Biochemist: The target is homogentisate 1,2-dioxygenase from Sphingomonadaceae.

Target sequence: MRALTGIFTAGLMFAAGSAPAFAEDQAASCAATSVQEGAFAAWPDQREGTAEAVTSESLSDARLEVGEAVRLDLLPTAQVTYAAEPGKAEPDRTFGGMAALEIGRAGTYRVALGGPAWIDVVQDGTALASTAHGHGPQCSGIRKIVDFDLQPGRYIVQIAASATDTVSIMVVGPAGL

Starting minibinder: SVEELEKEFIKKNPNKKFKTIEELKDELWGFYDKNIPYDGSLDYDDVIEKLAAESAKRLYDKYFKLQ

The predicted pose of the binder on its target:
């Protein structure tokens, strides 16, 4: 019966020796940090998509919907004819492509990327100036977010200088969209 | 070079102040992501993160600390 006392002591040692605050490791820290509750809540629910090489009517099949996360297959840069010259030089052996974006309401739109690549938003052959360029939220899988002030209209989202042949992308609109 | 980009950042932001060094680092990150050429490597983002952090340490107290 003296061994039962050791069982209770062992139970306390588990609790004391395994305090959750001490057991924080890198994986637990990242798992506990989530910013997908806001505008990027749909980021983990990525559909598959394929970027286009040319600006013709084929872009009707390569369309981004505001609020929808997409994992885009990209093309070797040599196969892409961009609507506007990408704003950053493209190293050899990079990937890119284009997708259509239709905007119905004026405001600030945020373009989230899951990897290092350059983004231009083009209207009528002219690349628009971005208004902000910053980090994605820590541990979100969003690598960077680029902001654009857009009016209603049709745009081309250009992805350039990607080191990988896929990239995740999501466009979110002003609050309430 | 990073030193040239730091001088350019200071020149372009003569009246900007930040409450924290982390806020300055985030601004420098965006500036460096915009202005440092891609090299096609997968470690590009880690490089500019490190550069932005180092630049923030050099510049914050002298140029950008909110007073």
């Amino acid at each position: 019966m003296r061994a039962l006392t050791g069982i209770f002591t062992a139970g306390l040692m588990f609790a004391a020796g395994s305090a959750p605050a001490f057991a924080e490791d890198q994986a637990a820290s990242c798992a506990a940090t989530s910013v997908q509750e806001g505008a990027f809540a749909a980021w983990p629910d990525q559909r598959e998509g394929t970027a286009e090489a040319v600006t013709s009517e084929s872009l009707s099949d390569a369309r981004l919907e505001v609020g929808e996360a997409v994992r885009l297959d990209l093309l070797p840069t040599a196969q892409v004819t961009y609507a506007a010259e990408p704003g950053k030089a493209e190293p050899d052996r990079t990937f890119g492509g284009m997708a259509a974006l239709e905007i119905g309401r004026a405001g600030t739109y945020r373009v989230a990327l899951g990897g290092p690549a350059w983004i231009d938003v083009v209207q009528d052959g002219t690349a628009l100036a971005s208004t902000a360029h910053g980090h994605g939220p820590q541990c979100s899988g969003i690598r960077k977010i680029v902001d654009f002030d857009l009016q209603p209209g049709r745009y081309i989202v250009q992805i350039a200088a990607s080191a990988t042949d896929t990239v995740s992308i999501m466009v979110v609109g002003p609050a309430g969209l | 070079s990073v030193e040239e980009l730091e001088k350019e950042f200071i020149k372009k932001n003569p009246n900007k102040k930040f409450k924290t060094i982390e806020e300055l680092k985030d601004e420098l990150w965006g500036f460096y992501d915009k202005n440092i050429p891609y090299d096609g490597s997968l470690d590009y983002d880690d490089v500019i993160e490190k550069l932005a952090a180092e630049s923030a340490k050099r510049l914050y107290d002298k140029y950008f600390k909110l007073q």

Structural biologist: All structures and substitution effects here are inferred from a model's predictions, not measured.

Biochemist: What does I36D+D46W do to the binder?

Structural biologist: Predicted affinity falls. The binder's I36 backbone hydrogen-bonds to target K88, while D46 has no stable partner. The model cannot place the variant reliably, so either the new loop charge or the bulky ring on helix 3 could be responsible.

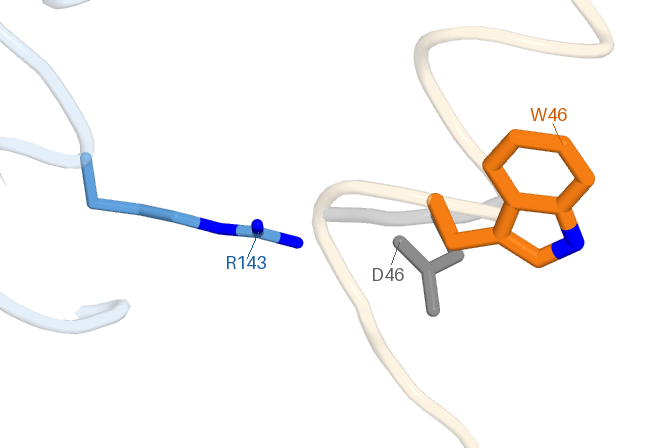
D46W overlaid on the earlier pose near target R143, with the old side chain gray, the new one orange and the target blue. In every panel, a dashed line is a polar contact in that particular model; the text goes by what most predictions agree on, which may be fewer bonds.

Biochemist: What about D33G+D45N?

Structural biologist: This variant is less likely to bind, by the model, and its position is uncertain. In the starting binder, D33 forms a salt bridge with target K144, and D45 with target R143. Removing both negative charges probably weakens attraction to this basic patch.

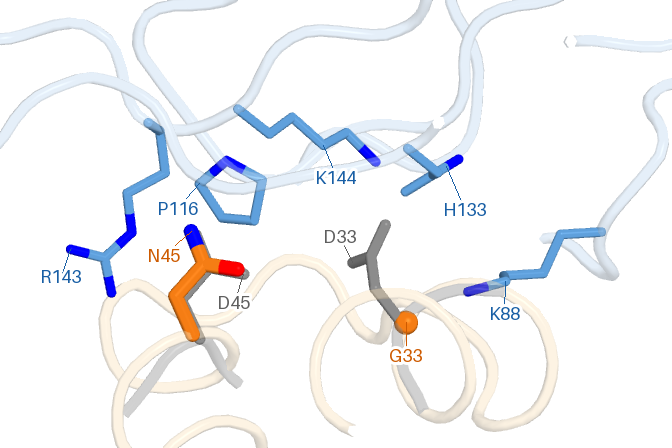
D33G+D45N overlaid on the earlier pose, with target H133, R143 and K144.

Biochemist: And D39R+G40L?

Structural biologist: Predicted affinity is about unchanged, so the starting design stays. Both loop positions only graze the target around P91, before and after. As the binder shifts, its K34 gains contact with target H133, while its Y38 loses target K88 and A117, perhaps an even trade.

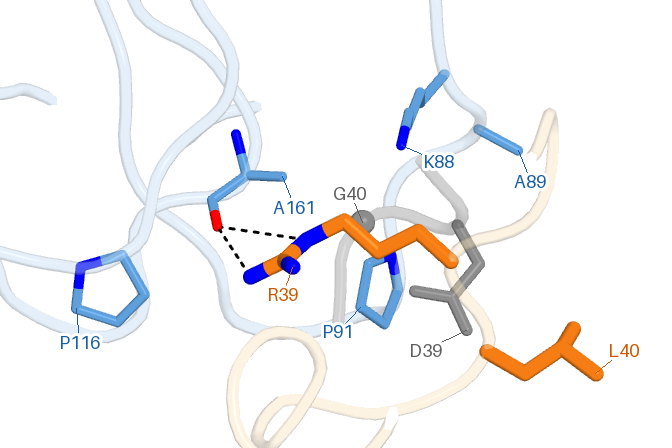
D39R+G40L near target K88, A89 and P91, with the old binder overlaid on the new pose.

Biochemist: How does S1M+D33E fare?

Structural biologist: Predicted affinity rises, making this the best design so far. Position 1 makes no lasting contact either way. On helix 2, the longer E33 keeps the salt bridge to target K144 and exchanges target H133 for W118. The binder shifts, adding hydrogen bonds from its Y38 to the target's W118 backbone and from its D46 to target H135. These may outweigh the contacts lost, though neither substitution is tested alone.

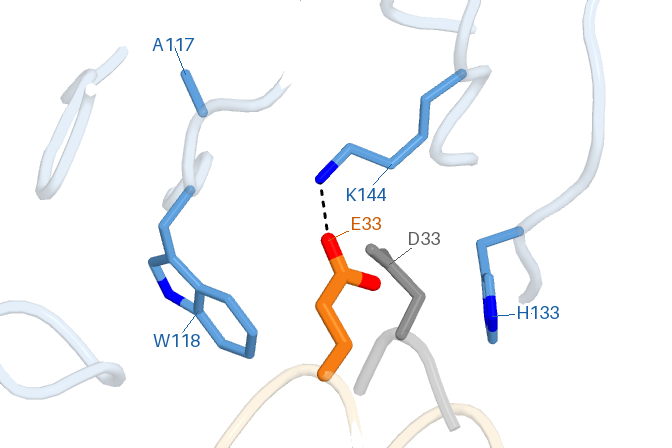
D33E with target W118, H133 and K144.

Biochemist: From there, what does P37T+D39E+V47I do?

Structural biologist: It lowers predicted affinity and leaves no dependable placement. The binder's P37 and D39 only brush the target, and V47 has no steady contact, so contacts explain little. Losing proline might loosen the loop.

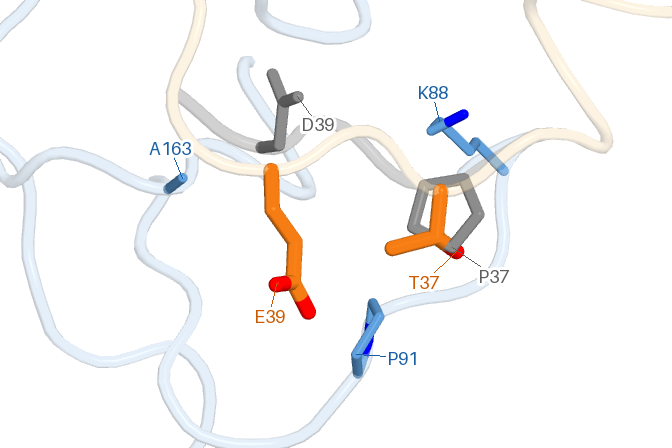
P37T+D39E overlaid on the earlier pose, with target K88, P91 and A163.

Biochemist: And P37A+D46T?

Structural biologist: Binding becomes far less likely, by the model, with no clear arrangement. Threonine may fail to replace the hydrogen bond from binder D46 to target H135, and the loop again loses proline's rigidity.

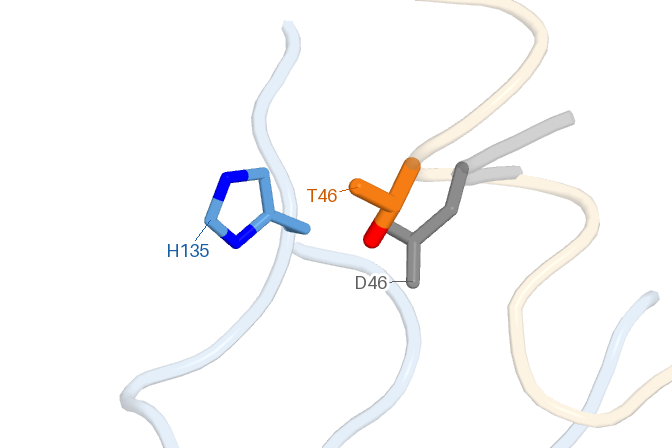
D46T with target H135.

Biochemist: What happens with E27K+D45T?

Structural biologist: Predicted affinity rises, and both substitutions carry forward. By now, binder D45 only skims the target. T45, on helix 3, rests against target R143 and hydrogen-bonds to its backbone and to H135, while binder D46 gains a salt bridge to R143. Threonine's hydroxyl and methyl groups seem to suit this spot, though K27 may also help: it lightly touches target T131, where E27 had no partner.

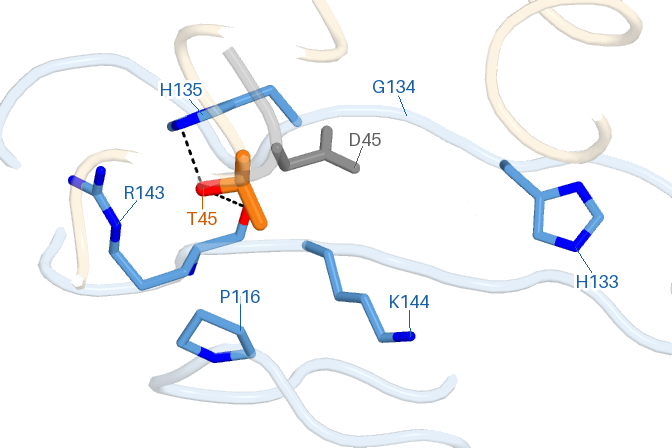
D45T with target H135, R143 and K144.

Biochemist: What about I36T+P37T+Y38F?

Structural biologist: Predicted affinity falls sharply, and no reliable complex emerges. The binder's loop residue Y38 nestles among target K88, P116, A117, W118 and A161, hydrogen-bonding to the A117 and W118 backbones. Phenylalanine keeps the ring but lacks the hydroxyl, a plausible cause, although its neighbors change too.

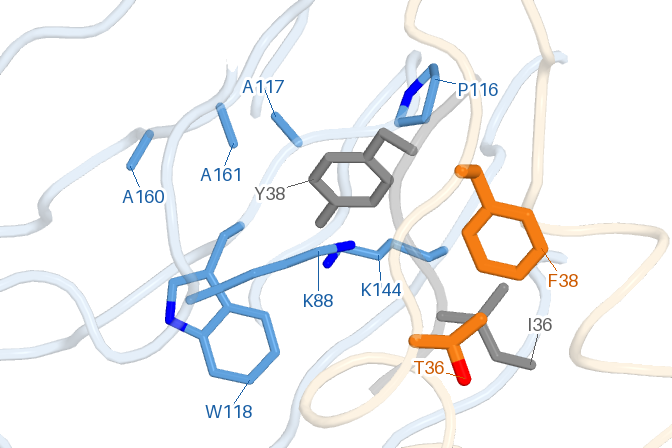
Y38F+I36T with target K88, A117 and W118.

Biochemist: And E33L+G40N?

Structural biologist: The model finds this much less likely to bind and cannot settle its position. Leucine cannot reproduce the salt bridge from binder E33 to target K144. Binder G40 hardly meets the target, but glycine's flexibility may help the loop turn.

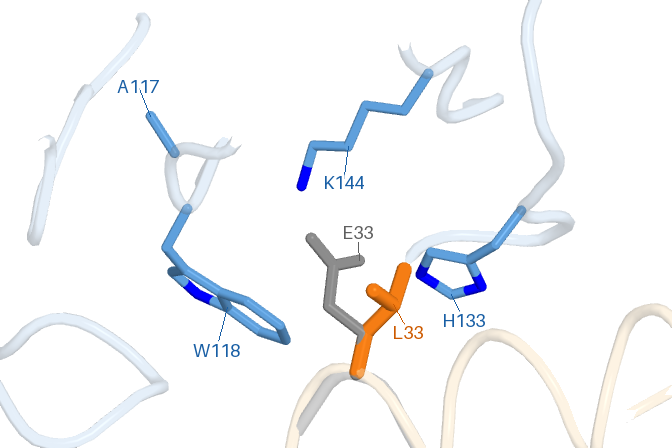
E33L overlaid on the earlier pose, with target W118 and K144.

Biochemist: How about W29M+Y38W+L42I?

Structural biologist: There is a large fall in predicted affinity, with no trustworthy pose. Binder W29 lies against target H133, G134 and K144, and binder L42 against R143. Methionine gives up a broad aromatic face, isoleucine branches differently, and tryptophan may crowd the Y38 site. Any of these could contribute.

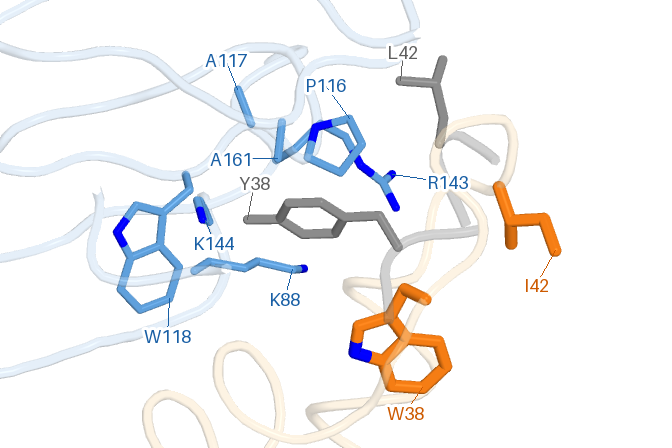
Y38W+L42I with target P116, W118 and R143.

Biochemist: What does Y38E+S41N give?

Structural biologist: Predicted affinity drops steeply, and the placement is unresolved. Binder S41 only grazes target P116, so the likelier cause is replacing the well-packed Y38 ring with a flexible, charged side chain.

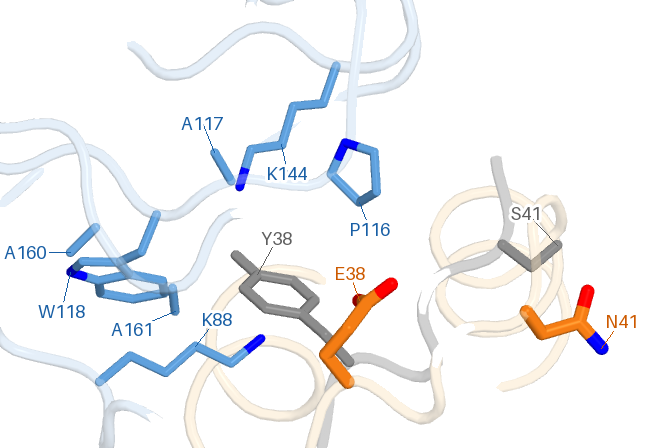
Y38E+S41N with target P116, A117 and W118.

Biochemist: And E33D+Y38F+T45S?

Structural biologist: By the model, it is far less likely to bind and has no convincing pose. Each change is small: a shorter acid facing target K144, no Y38 hydroxyl, and no methyl beside target R143. Y38F appears in another large loss, which casts suspicion on the missing hydroxyl without isolating it.

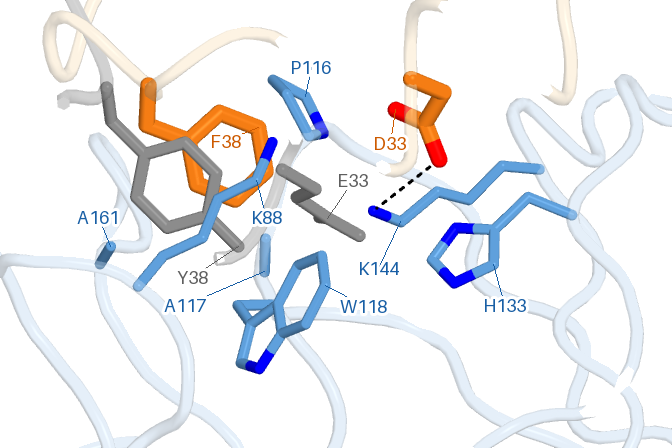
Y38F+E33D with target A117, W118 and K144.

Biochemist: What about D26Q+D39E+S41I?

Structural biologist: Predicted affinity rises, giving a new best design so far. On helix 2, D26 scarcely reaches target H133, whereas the longer, neutral Q26 hydrogen-bonds to its backbone and sits against A132. Binder Y38 also gains a hydrogen bond to target K144, though some other contacts go. E39 and I41 have no stable target partner, so Q26 is the most visible explanation, but they could act through loop shape.

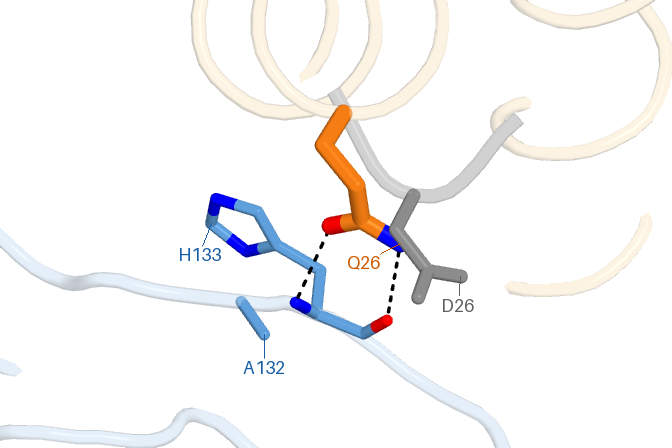
D26Q with target A132 and H133.

Biochemist: What happens with M1S+E33D?

Structural biologist: Binding becomes more likely, by the model, and both reversions are kept. Position 1 still has no steady contact, and D33 retains E33's contacts with target K88, W118 and K144. Binder W29 gains packing against target H135 and K144, while Q26 loses its hydrogen bond. Since the opposite pair helped earlier, the preferred length of this acid may depend on its surroundings.

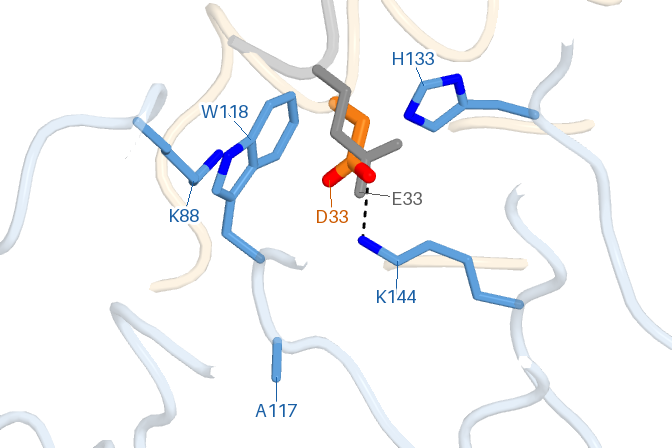
E33D with target K88, W118 and K144.

Biochemist: And K27M+K34L?

Structural biologist: Predicted affinity falls a long way, leaving the pose uncertain. In the best design so far, K27 hydrogen-bonds to the target's T131 backbone and K34 leans on target W118. Methionine's side chain cannot donate that bond, and branched leucine may fit the ring less well than lysine's long chain.

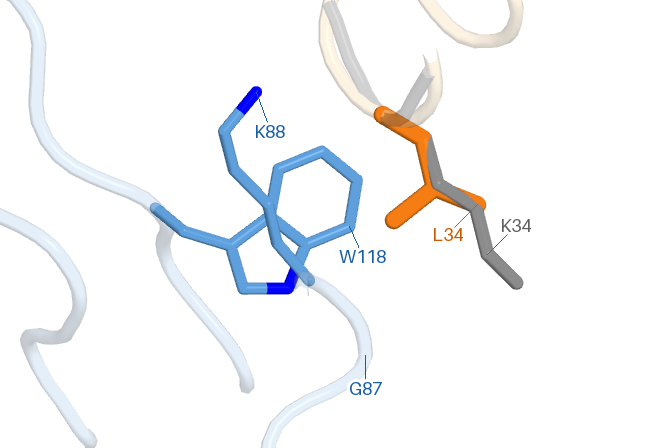
K34L overlaid on the earlier pose, with target G87, K88 and W118.

Biochemist: How does Q26S+K34T do?

Structural biologist: It is much less likely to bind, by the model, and cannot be placed with confidence. Both shorter side chains may fall short of their target partners, A132 and W118. K34 is again implicated, but again does not change alone.

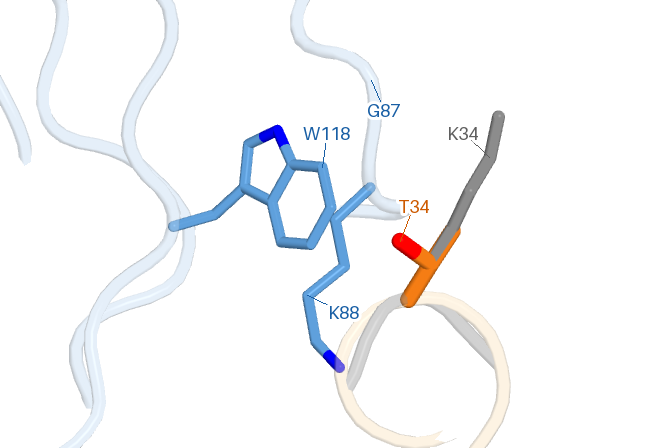
K34T overlaid on the earlier pose, with target G87, K88 and W118.

Biochemist: What about K27E+T45G?

Structural biologist: Predicted affinity falls heavily. Binder E27 loses the hydrogen bond to target T131. G45 bonds backbone to backbone with target R143 but has no side chain to pack there. The salt bridge to R143 passes from binder D46 to D43, and the new contacts apparently do not offset the losses.

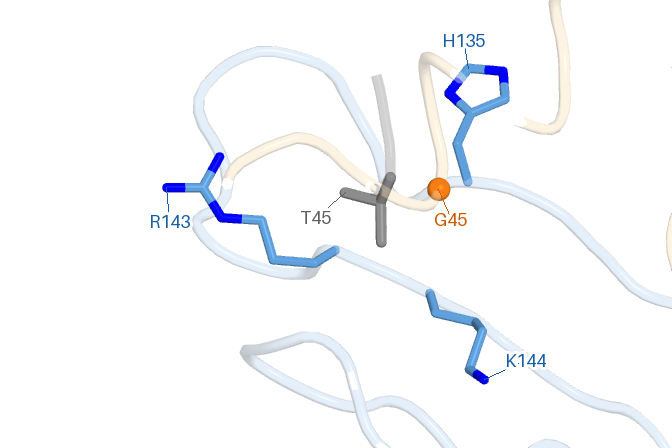
T45G with target H135, R143 and K144.

Biochemist: Which design is best overall?

Structural biologist: The one carrying D26Q+E27K+D39E+S41I+D45T. Its predicted affinity is far above the starting design's, and its interface is modelled with confidence.

Final sequence: SVEELEKEFIKKNPNKKFKTIEELKQKLWGFYDKNIPYEGILDYTDVIEKLAAESAKRLYDKYFKLQ

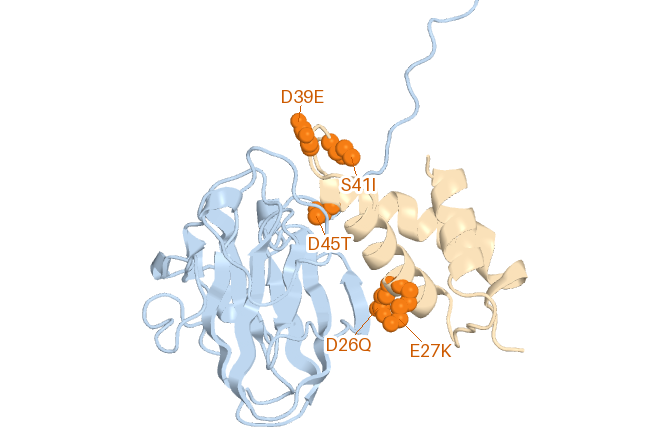
The final complex, with the target pale blue, the binder pale orange and side chains that differ from the start as orange spheres.

Biochemist: What does this target want from a binder?

Structural biologist: The predictions favor a tyrosine at binder position 38, offering a ring for packing and hydrogen bonds to the target's A117 and W118 backbones. On helix 2, they favor tryptophan at 29 across target H133 to H135, an acid at 33 for K144, and lysine at 34 against W118. Long polar residues, Q26 and K27, extend the interface to target A132 and T131. On helix 3, they favor threonine at 45 and aspartate at 46, which together engage target R143 and H135.

They argue against replacing Y38, even with phenylalanine, neutralizing position 33, shortening K34, stripping the side chain from 45, or losing P37. Because every variant combines substitutions, these preferences remain inferences about single positions.